Scientist: What surface does the binder cover on this SCP2 domain-containing protein from Paracoccaceae?

The target sequence is MSAILEHAVARLSQKIAKFDGVIKFSIIDEGEILLDQKGVRIEGGPSQATLTASADVFEKILLSELNAMTAYMSGKLQINGDMSVVMRLARALSA

The starting design, an 88-residue minibinder, is NSNLKKDVKKFKKIMKKYLPNPKKLRKKVFELVEKIKDEETIEKMLNYALDKYKKNKDPAIQGVIAYLYSLLSDEKGEKFEKKYEEIA

Structure prediction before any mutation:
Amino acid sequence: MSAILEHAVARLSQKIAKFDGVIKFSIIDEGEILLDQKGVRIEGGPSQATLTASADVFEKILLSELNAMTAYMSGKLQINGDMSVVMRLARALSA
Amino acid sequence: NSNLKKDVKKFKKIMKKYLPNPKKLRKKVFELVEKIKDEETIEKMLNYALDKYKKNKDPAIQGVIAYLYSLLSDEKGEKFEKKYEEIA
């Protein structure tokens, strides 16, 4: 079990408990985290959108040191799938 | 803003030229927009991108919309989210 994944789940859970959609966070060299209506957990599987980045990039995003869409535009964050779901996630995290 | 028309015109040229190359499109849009703090300029760019997306549902345009939307205050963002939902 990756300590990086466990810390990421804990940090993300503090920002958002549940989500009306299925988002997968793929942390390069570490593993996958799933966010849905059941919450945040270390789990792979199907998703409506997958966000891929290094652990460092995700940490900066969660600490509000880097805007996620800025990271996407600059190539530090990869987004595959339904961008509309990602836009809803971004709004949920800013609330 | 003395540069509003210039920035919007440049954005439109970037969107027309680089749409076939999504990675280059993202880089060029980012380089132009990252220094813009004026919400009116961002709103005009967003209106253009939404109109293009209505005509061509290209995922690359969708990404630009998401980026521009992320730069707006909550009040302005809610307006454009509704417009996006009508198109998408």

Colleague: It covers a largely helical patch rich in methionine. The target's Met69, Met73, Met83 and Met87 offer greasy side chains, with Thr70, Tyr72, Ser74, Ser84 and Arg91 around them. The binder meets them with its second, fourth and fifth helices. Every structure and effect on binding here comes from a computer prediction, with nothing measured.

Scientist: Take the mutation of binder alanine 66 to aspartate. That alanine, in the fourth helix, sits against the target's Met69, Met83 and Met87.

Colleague: Predicted affinity falls sharply, and the candidate has no reliable docked arrangement. Burying a charge among three methionines is probably too costly, so Ala66 stays.

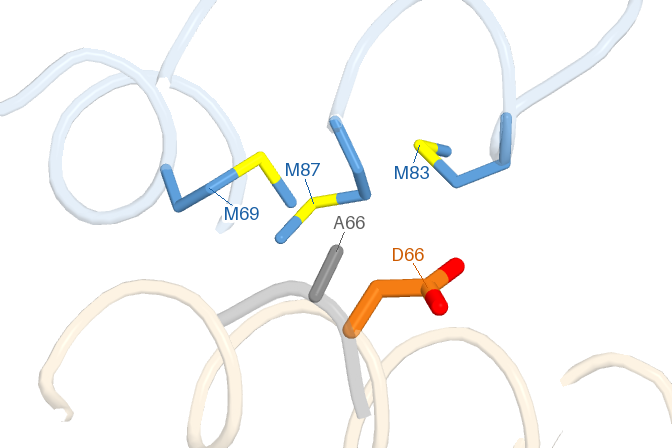
Alanine 66 to aspartate by target Met69, Met83 and Met87, with the old side chain gray, the new one orange and target residues blue. These views use one predicted model apiece and draw its polar contacts as dashes; the text follows the consensus of the predictions, so the two can differ.

Scientist: What about alanine 88 to methionine? It ends the binder chain and has no stable contact with the target.

Colleague: Predicted affinity is about the same. The methionine only grazes the target's Ser84, likely too little to matter, and isn't kept.

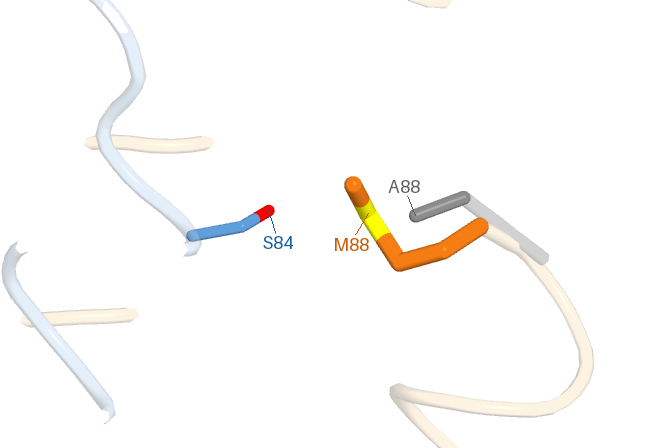
Alanine 88 to methionine, with target Ser84.

Scientist: In the binder's fifth helix, Glu81 lies against the target's Arg91 and forms a salt bridge with it. How does glutamate 81 to methionine fare?

Colleague: It is predicted to boost binding, and this becomes the best design so far. Met81 rests on the target's Met87, while binder Asp74 picks up a salt bridge to Arg91. The flexible, nonpolar side chain plausibly extends the greasy interface without leaving the arginine unpaired.

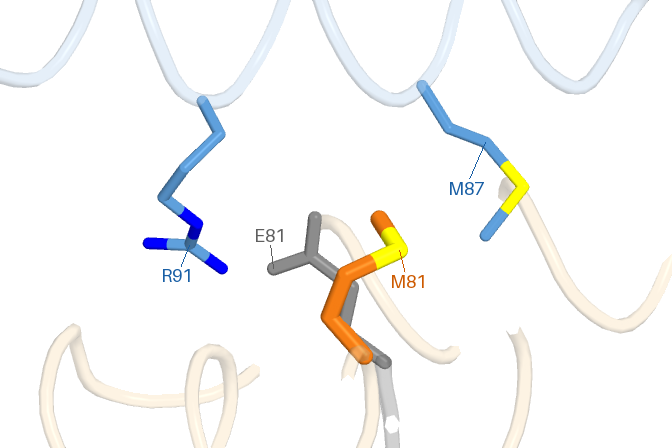
Glutamate 81 to methionine, with target Met87 and Arg91.

Scientist: Building on that, consider tyrosine 67 to tryptophan in the fourth helix. The tyrosine lies across the target's Met69, Thr70 and Met73.

Colleague: That is computed to be strongly unfavorable. Tryptophan reaches the same three residues and adds a hydrogen bond to Thr70, so the contacts don't explain it. Perhaps the larger ring fits less comfortably.

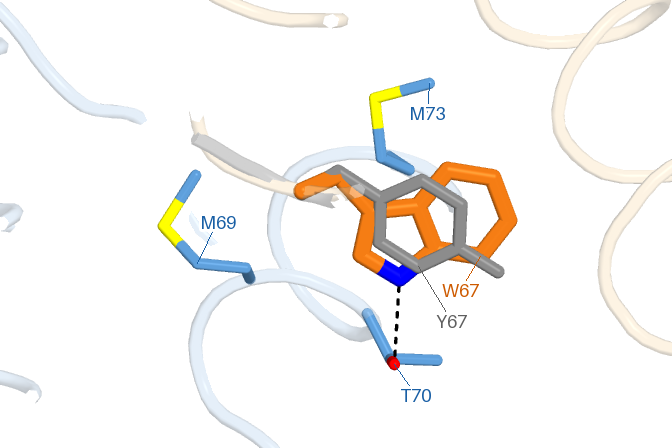
Tyrosine 67 to tryptophan, with target Met69, Thr70 and Met73.

Scientist: Binder Ser70, in the same helix, touches the target's Met69. What happens with serine 70 to isoleucine?

Colleague: Predicted affinity falls steeply. Isoleucine touches Met69 and Ala90, but binder Tyr67 leaves the target's Thr70. Binder Gln62 and Tyr84 both lose their hydrogen bonds to target Ser84, though Tyr84 now leans on it. The site may be closely fitted to serine, with a replacement unsettling its neighbors.

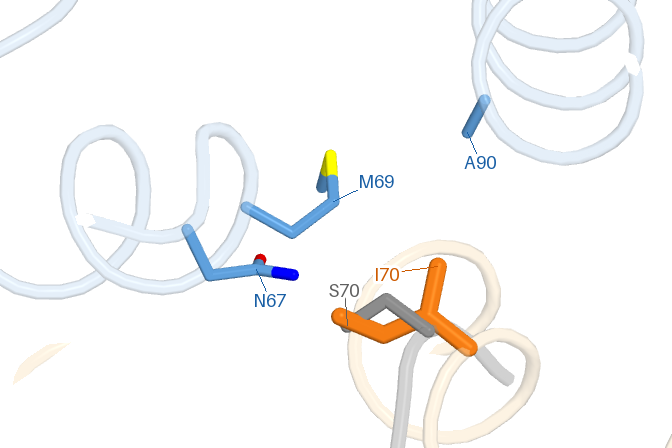
Serine 70 to isoleucine, with target Asn67, Met69 and Ala90.

Scientist: And serine 70 to threonine, at that same spot against Met69?

Colleague: This too is predicted to diminish binding greatly. The Met69 contact survives, but binder Tyr67 again leaves Thr70, and binder Tyr69 loses the packing and hydrogen bond it has with Arg91 in the best design so far. Even with a hydroxyl retained, an extra methyl seems hard to accommodate.

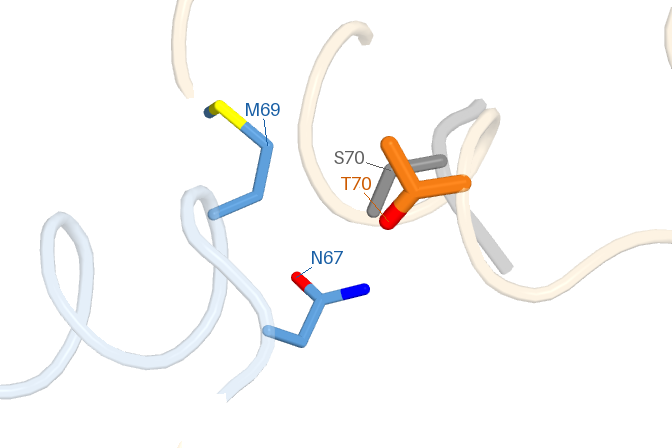
Serine 70 to threonine, with target Asn67 and Met69.

Scientist: Over in the binder's second helix, Val29 contacts the target's Met73. What does valine 29 to tryptophan do?

Colleague: It brings a large fall in predicted affinity. Tryptophan still meets Met73, and binder Tyr69 and Leu72 gain backbone hydrogen bonds to Arg91. However, binder Arg26 parts from the target's Tyr72, and both hydrogen bonds to Ser84 disappear. The bulky ring may shift how the binder sits.

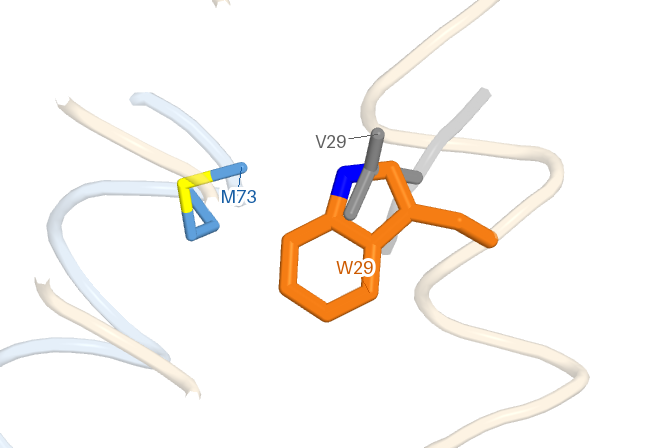
Valine 29 to tryptophan, with target Met73.

Scientist: How about alanine 88 to glycine? In the best design so far, that terminal alanine just brushes the target's Ser84.

Colleague: The mutation is computed to be roughly neutral. Glycine makes no lasting contact, and the chain end appears to contribute little. Alanine stays.

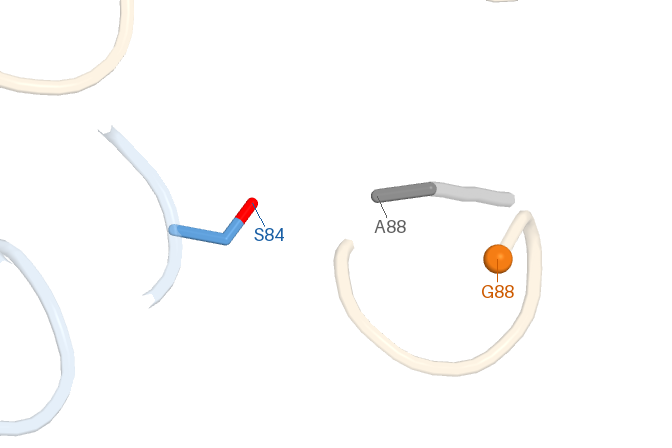
Alanine 88 to glycine, with target Ser84.

Scientist: Binder Gly77, in the fifth helix, hardly reaches the target's Arg91. What comes of glycine 77 to tryptophan?

Colleague: Predicted affinity falls. The tryptophan lies against Arg91, but binder Tyr69 loses its packing and hydrogen bond there. The new ring may simply displace a better partner.

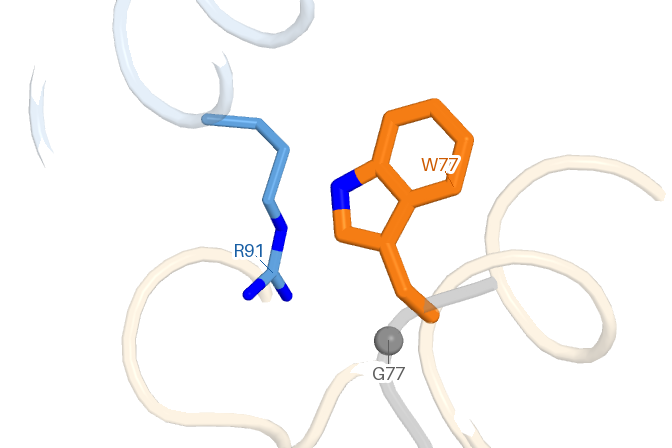
Glycine 77 to tryptophan, with target Arg91.

Scientist: Nearby, binder Asp74 has that salt bridge to Arg91. What about aspartate 74 to glutamate?

Colleague: Predicted affinity hardly moves, so aspartate remains. Glutamate has no persistent target contact, while binder Tyr84 gains some packing on Ser84. The bridge seems dispensable, which cautions against crediting it for the predicted gain with Met81.

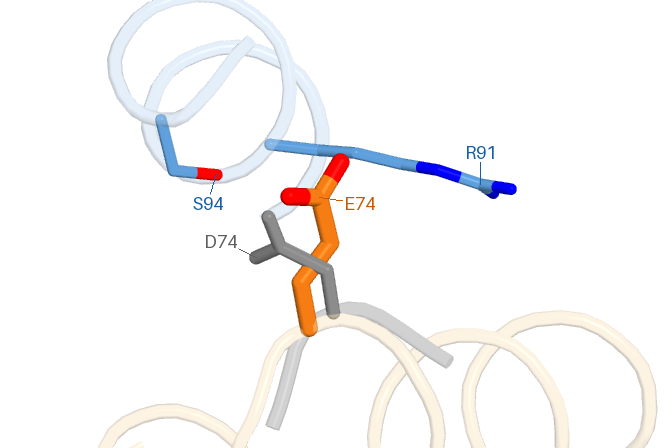
Aspartate 74 to glutamate, with target Arg91 and Ser94.

Scientist: In the fourth helix, binder Gln62 rests on the target's Met83 and hydrogen-bonds to Ser84. How does glutamine 62 to leucine compare?

Colleague: It is computed to be unfavorable. Leucine keeps the Met83 contact, but its side chain cannot hydrogen-bond to Ser84, which is the likely cost.

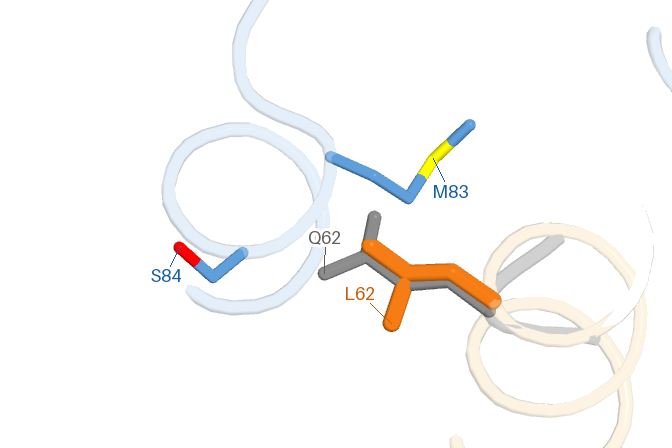
Glutamine 62 to leucine, with target Met83 and Ser84.

Scientist: Next door, binder Gly63 has only glancing contact with the target's Met69, Tyr72, Met73 and Met83. What is the effect of glycine 63 to aspartate?

Colleague: Predicted affinity rises, making this the best design so far, with Met81 carried along. Asp63 packs against the target's Tyr72 and hydrogen-bonds to it. Binder Tyr69 and Leu72 also gain backbone hydrogen bonds to Arg91. The carboxylate probably suits this spot because it finds a polar partner, and replacing glycine may steady the helix.

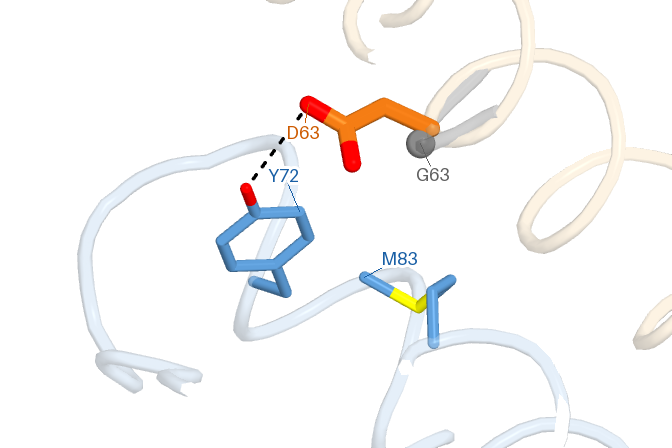
Glycine 63 to aspartate, with target Tyr72 and Met83.

Scientist: On that background, take methionine 45 to leucine, in the binder's third helix, where it makes no regular target contact.

Colleague: Predicted binding is essentially unchanged. Leucine is also away from the interface, and a similar nonpolar residue presumably serves the fold equally well. It isn't adopted.

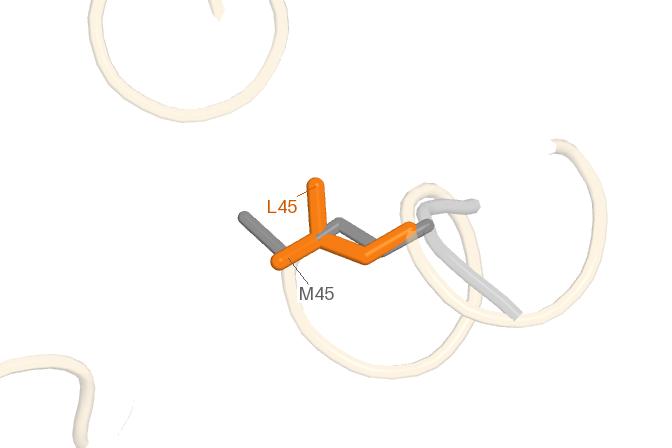
Methionine 45 to leucine, with no target residue near enough to draw.

Scientist: Back at binder Gln62, with its Met83 contact and Ser84 hydrogen bond, what about glutamine 62 to aspartate?

Colleague: That is predicted to diminish binding. Aspartate touches Met83 but makes no hydrogen bond to Ser84, and binder Tyr84 loses its own bond to that serine. Being polar is apparently not enough.

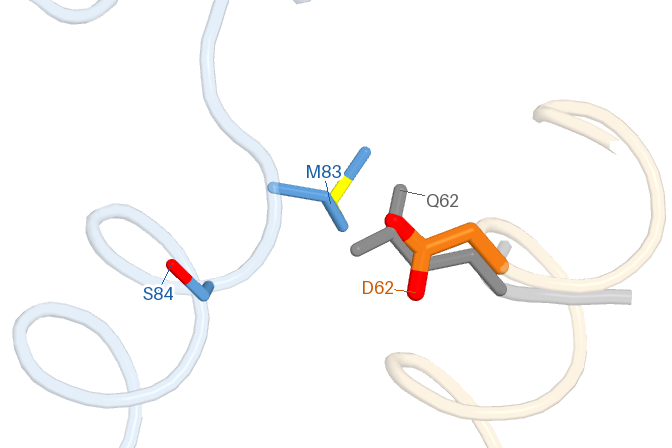
Glutamine 62 to aspartate, with target Met83 and Ser84.

Scientist: Then glutamine 62 to glutamate, which matches the length of the side chain spanning Met83 and Ser84?

Colleague: Here too, predicted affinity falls. The Met83 contact persists, but both hydrogen bonds to Ser84 go, as do the backbone bonds from binder Tyr69 and Leu72 to Arg91. All three replacements lose the link to Ser84, suggesting that glutamine's neutral amide matters along with its reach.

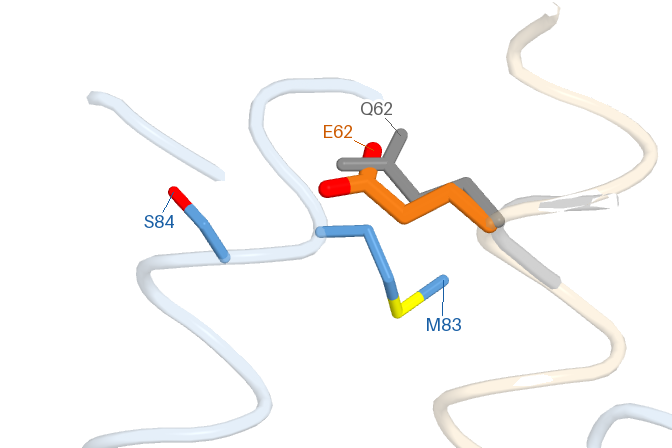
Glutamine 62 to glutamate, with target Met83 and Ser84.

Scientist: In the best design so far, binder Ser70 touches Met69 and also hydrogen-bonds to Asn67, in a target loop. What does serine 70 to alanine give?

Colleague: A large fall in predicted affinity. Alanine retains the Met69 contact but loses the bond to Asn67. Bulk cannot be the whole story at this position, and the hydroxyl probably counts too.

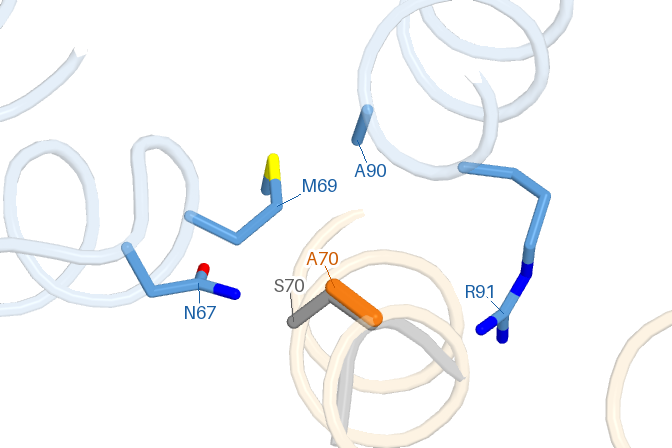
Serine 70 to alanine, with target Asn67, Met69, Ala90 and Arg91.

Scientist: What about serine 2 to proline, at the start of the binder's first helix and clear of the target?

Colleague: It is computed to make no real difference, and serine stays. Proline doesn't engage the target either, and helices often tolerate it in their first turn.

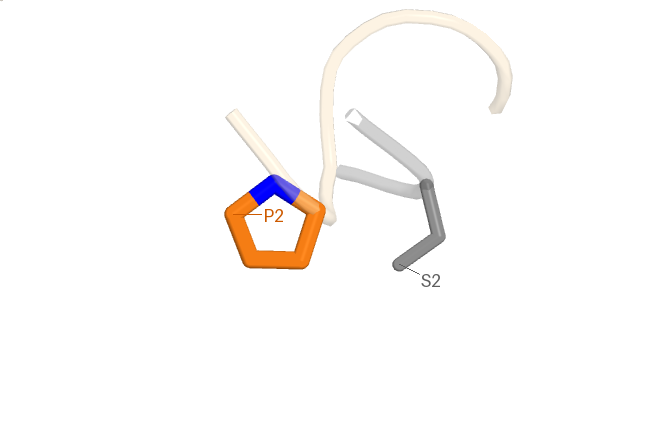
Serine 2 to proline, with no target residue near enough to draw.

Scientist: How does serine 70 to asparagine fare, given the serine's contacts with the target's Asn67 and Met69?

Colleague: It is computed to be highly unfavorable. Asparagine touches Met69 but, though polar, doesn't reproduce the bond to Asn67. Taken with isoleucine, threonine and alanine, this suggests the site needs both small size and a well-placed hydroxyl.

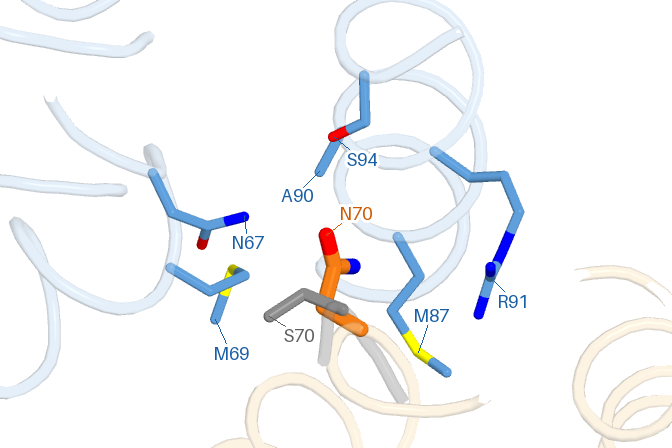
Serine 70 to asparagine, with target Asn67, Met69, Met87, Ala90, Arg91 and Ser94.

Scientist: And glutamate 86 to alanine? That fifth-helix residue has no consistent contact with the target.

Colleague: Predicted affinity stays about level. Alanine also remains off the interface, which likely explains it, and the mutation isn't carried forward.

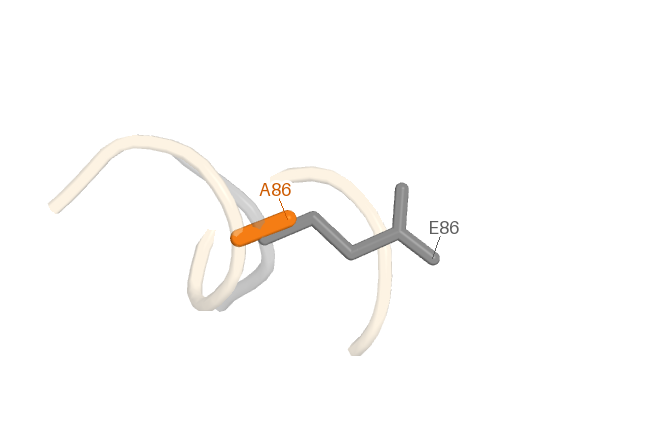
Glutamate 86 to alanine, with no target residue near enough to draw.

Scientist: Which design comes out best overall?

Colleague: The one combining glutamate 81 to methionine with glycine 63 to aspartate. Its predicted affinity is far above that of the starting design, and its interface is modelled with confidence.

Its sequence is NSNLKKDVKKFKKIMKKYLPNPKKLRKKVFELVEKIKDEETIEKMLNYALDKYKKNKDPAIQDVIAYLYSLLSDEKGEKFMKKYEEIA

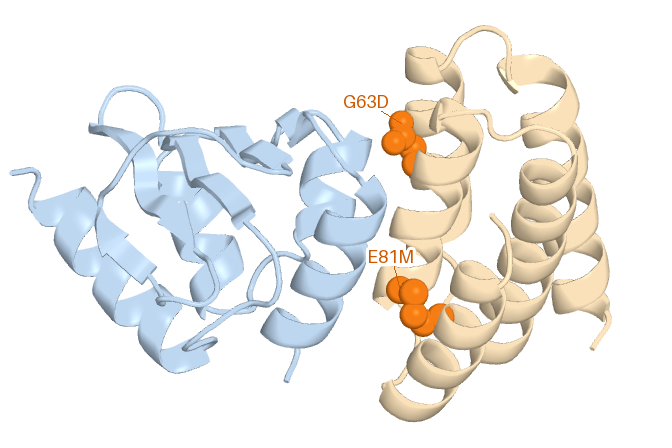
The whole final complex, with the target pale blue, the binder pale orange and the side chains that differ from the start as orange spheres.

Scientist: So what does this target want from a binder?

Colleague: The predictions favor nonpolar and aromatic cover for its methionines. Binder Ala66 provides a small, uncharged side chain among Met69, Met83 and Met87. Val29, Phe30 and Tyr67 cover Met73, while Tyr69, Met81 and Tyr84 cover Met87. Of these, Phe30, Tyr69 and Tyr84 are never varied, so their roles are inferred from contacts alone.

Around that core, the predictions favor precisely matched polar groups: binder Ser70 for the target's Asn67, Gln62 for Ser84 and Asp63 for Tyr72, with room for binder Tyr69 to meet Arg91. They argue against aspartate at binder position 66, tryptophan at 29, 67 or 77, and replacing Ser70 or Gln62. The mutations at peripheral positions 2, 45, 86 and 88 do little for predicted binding, and an added contact is a poor bargain when it disturbs those already in place.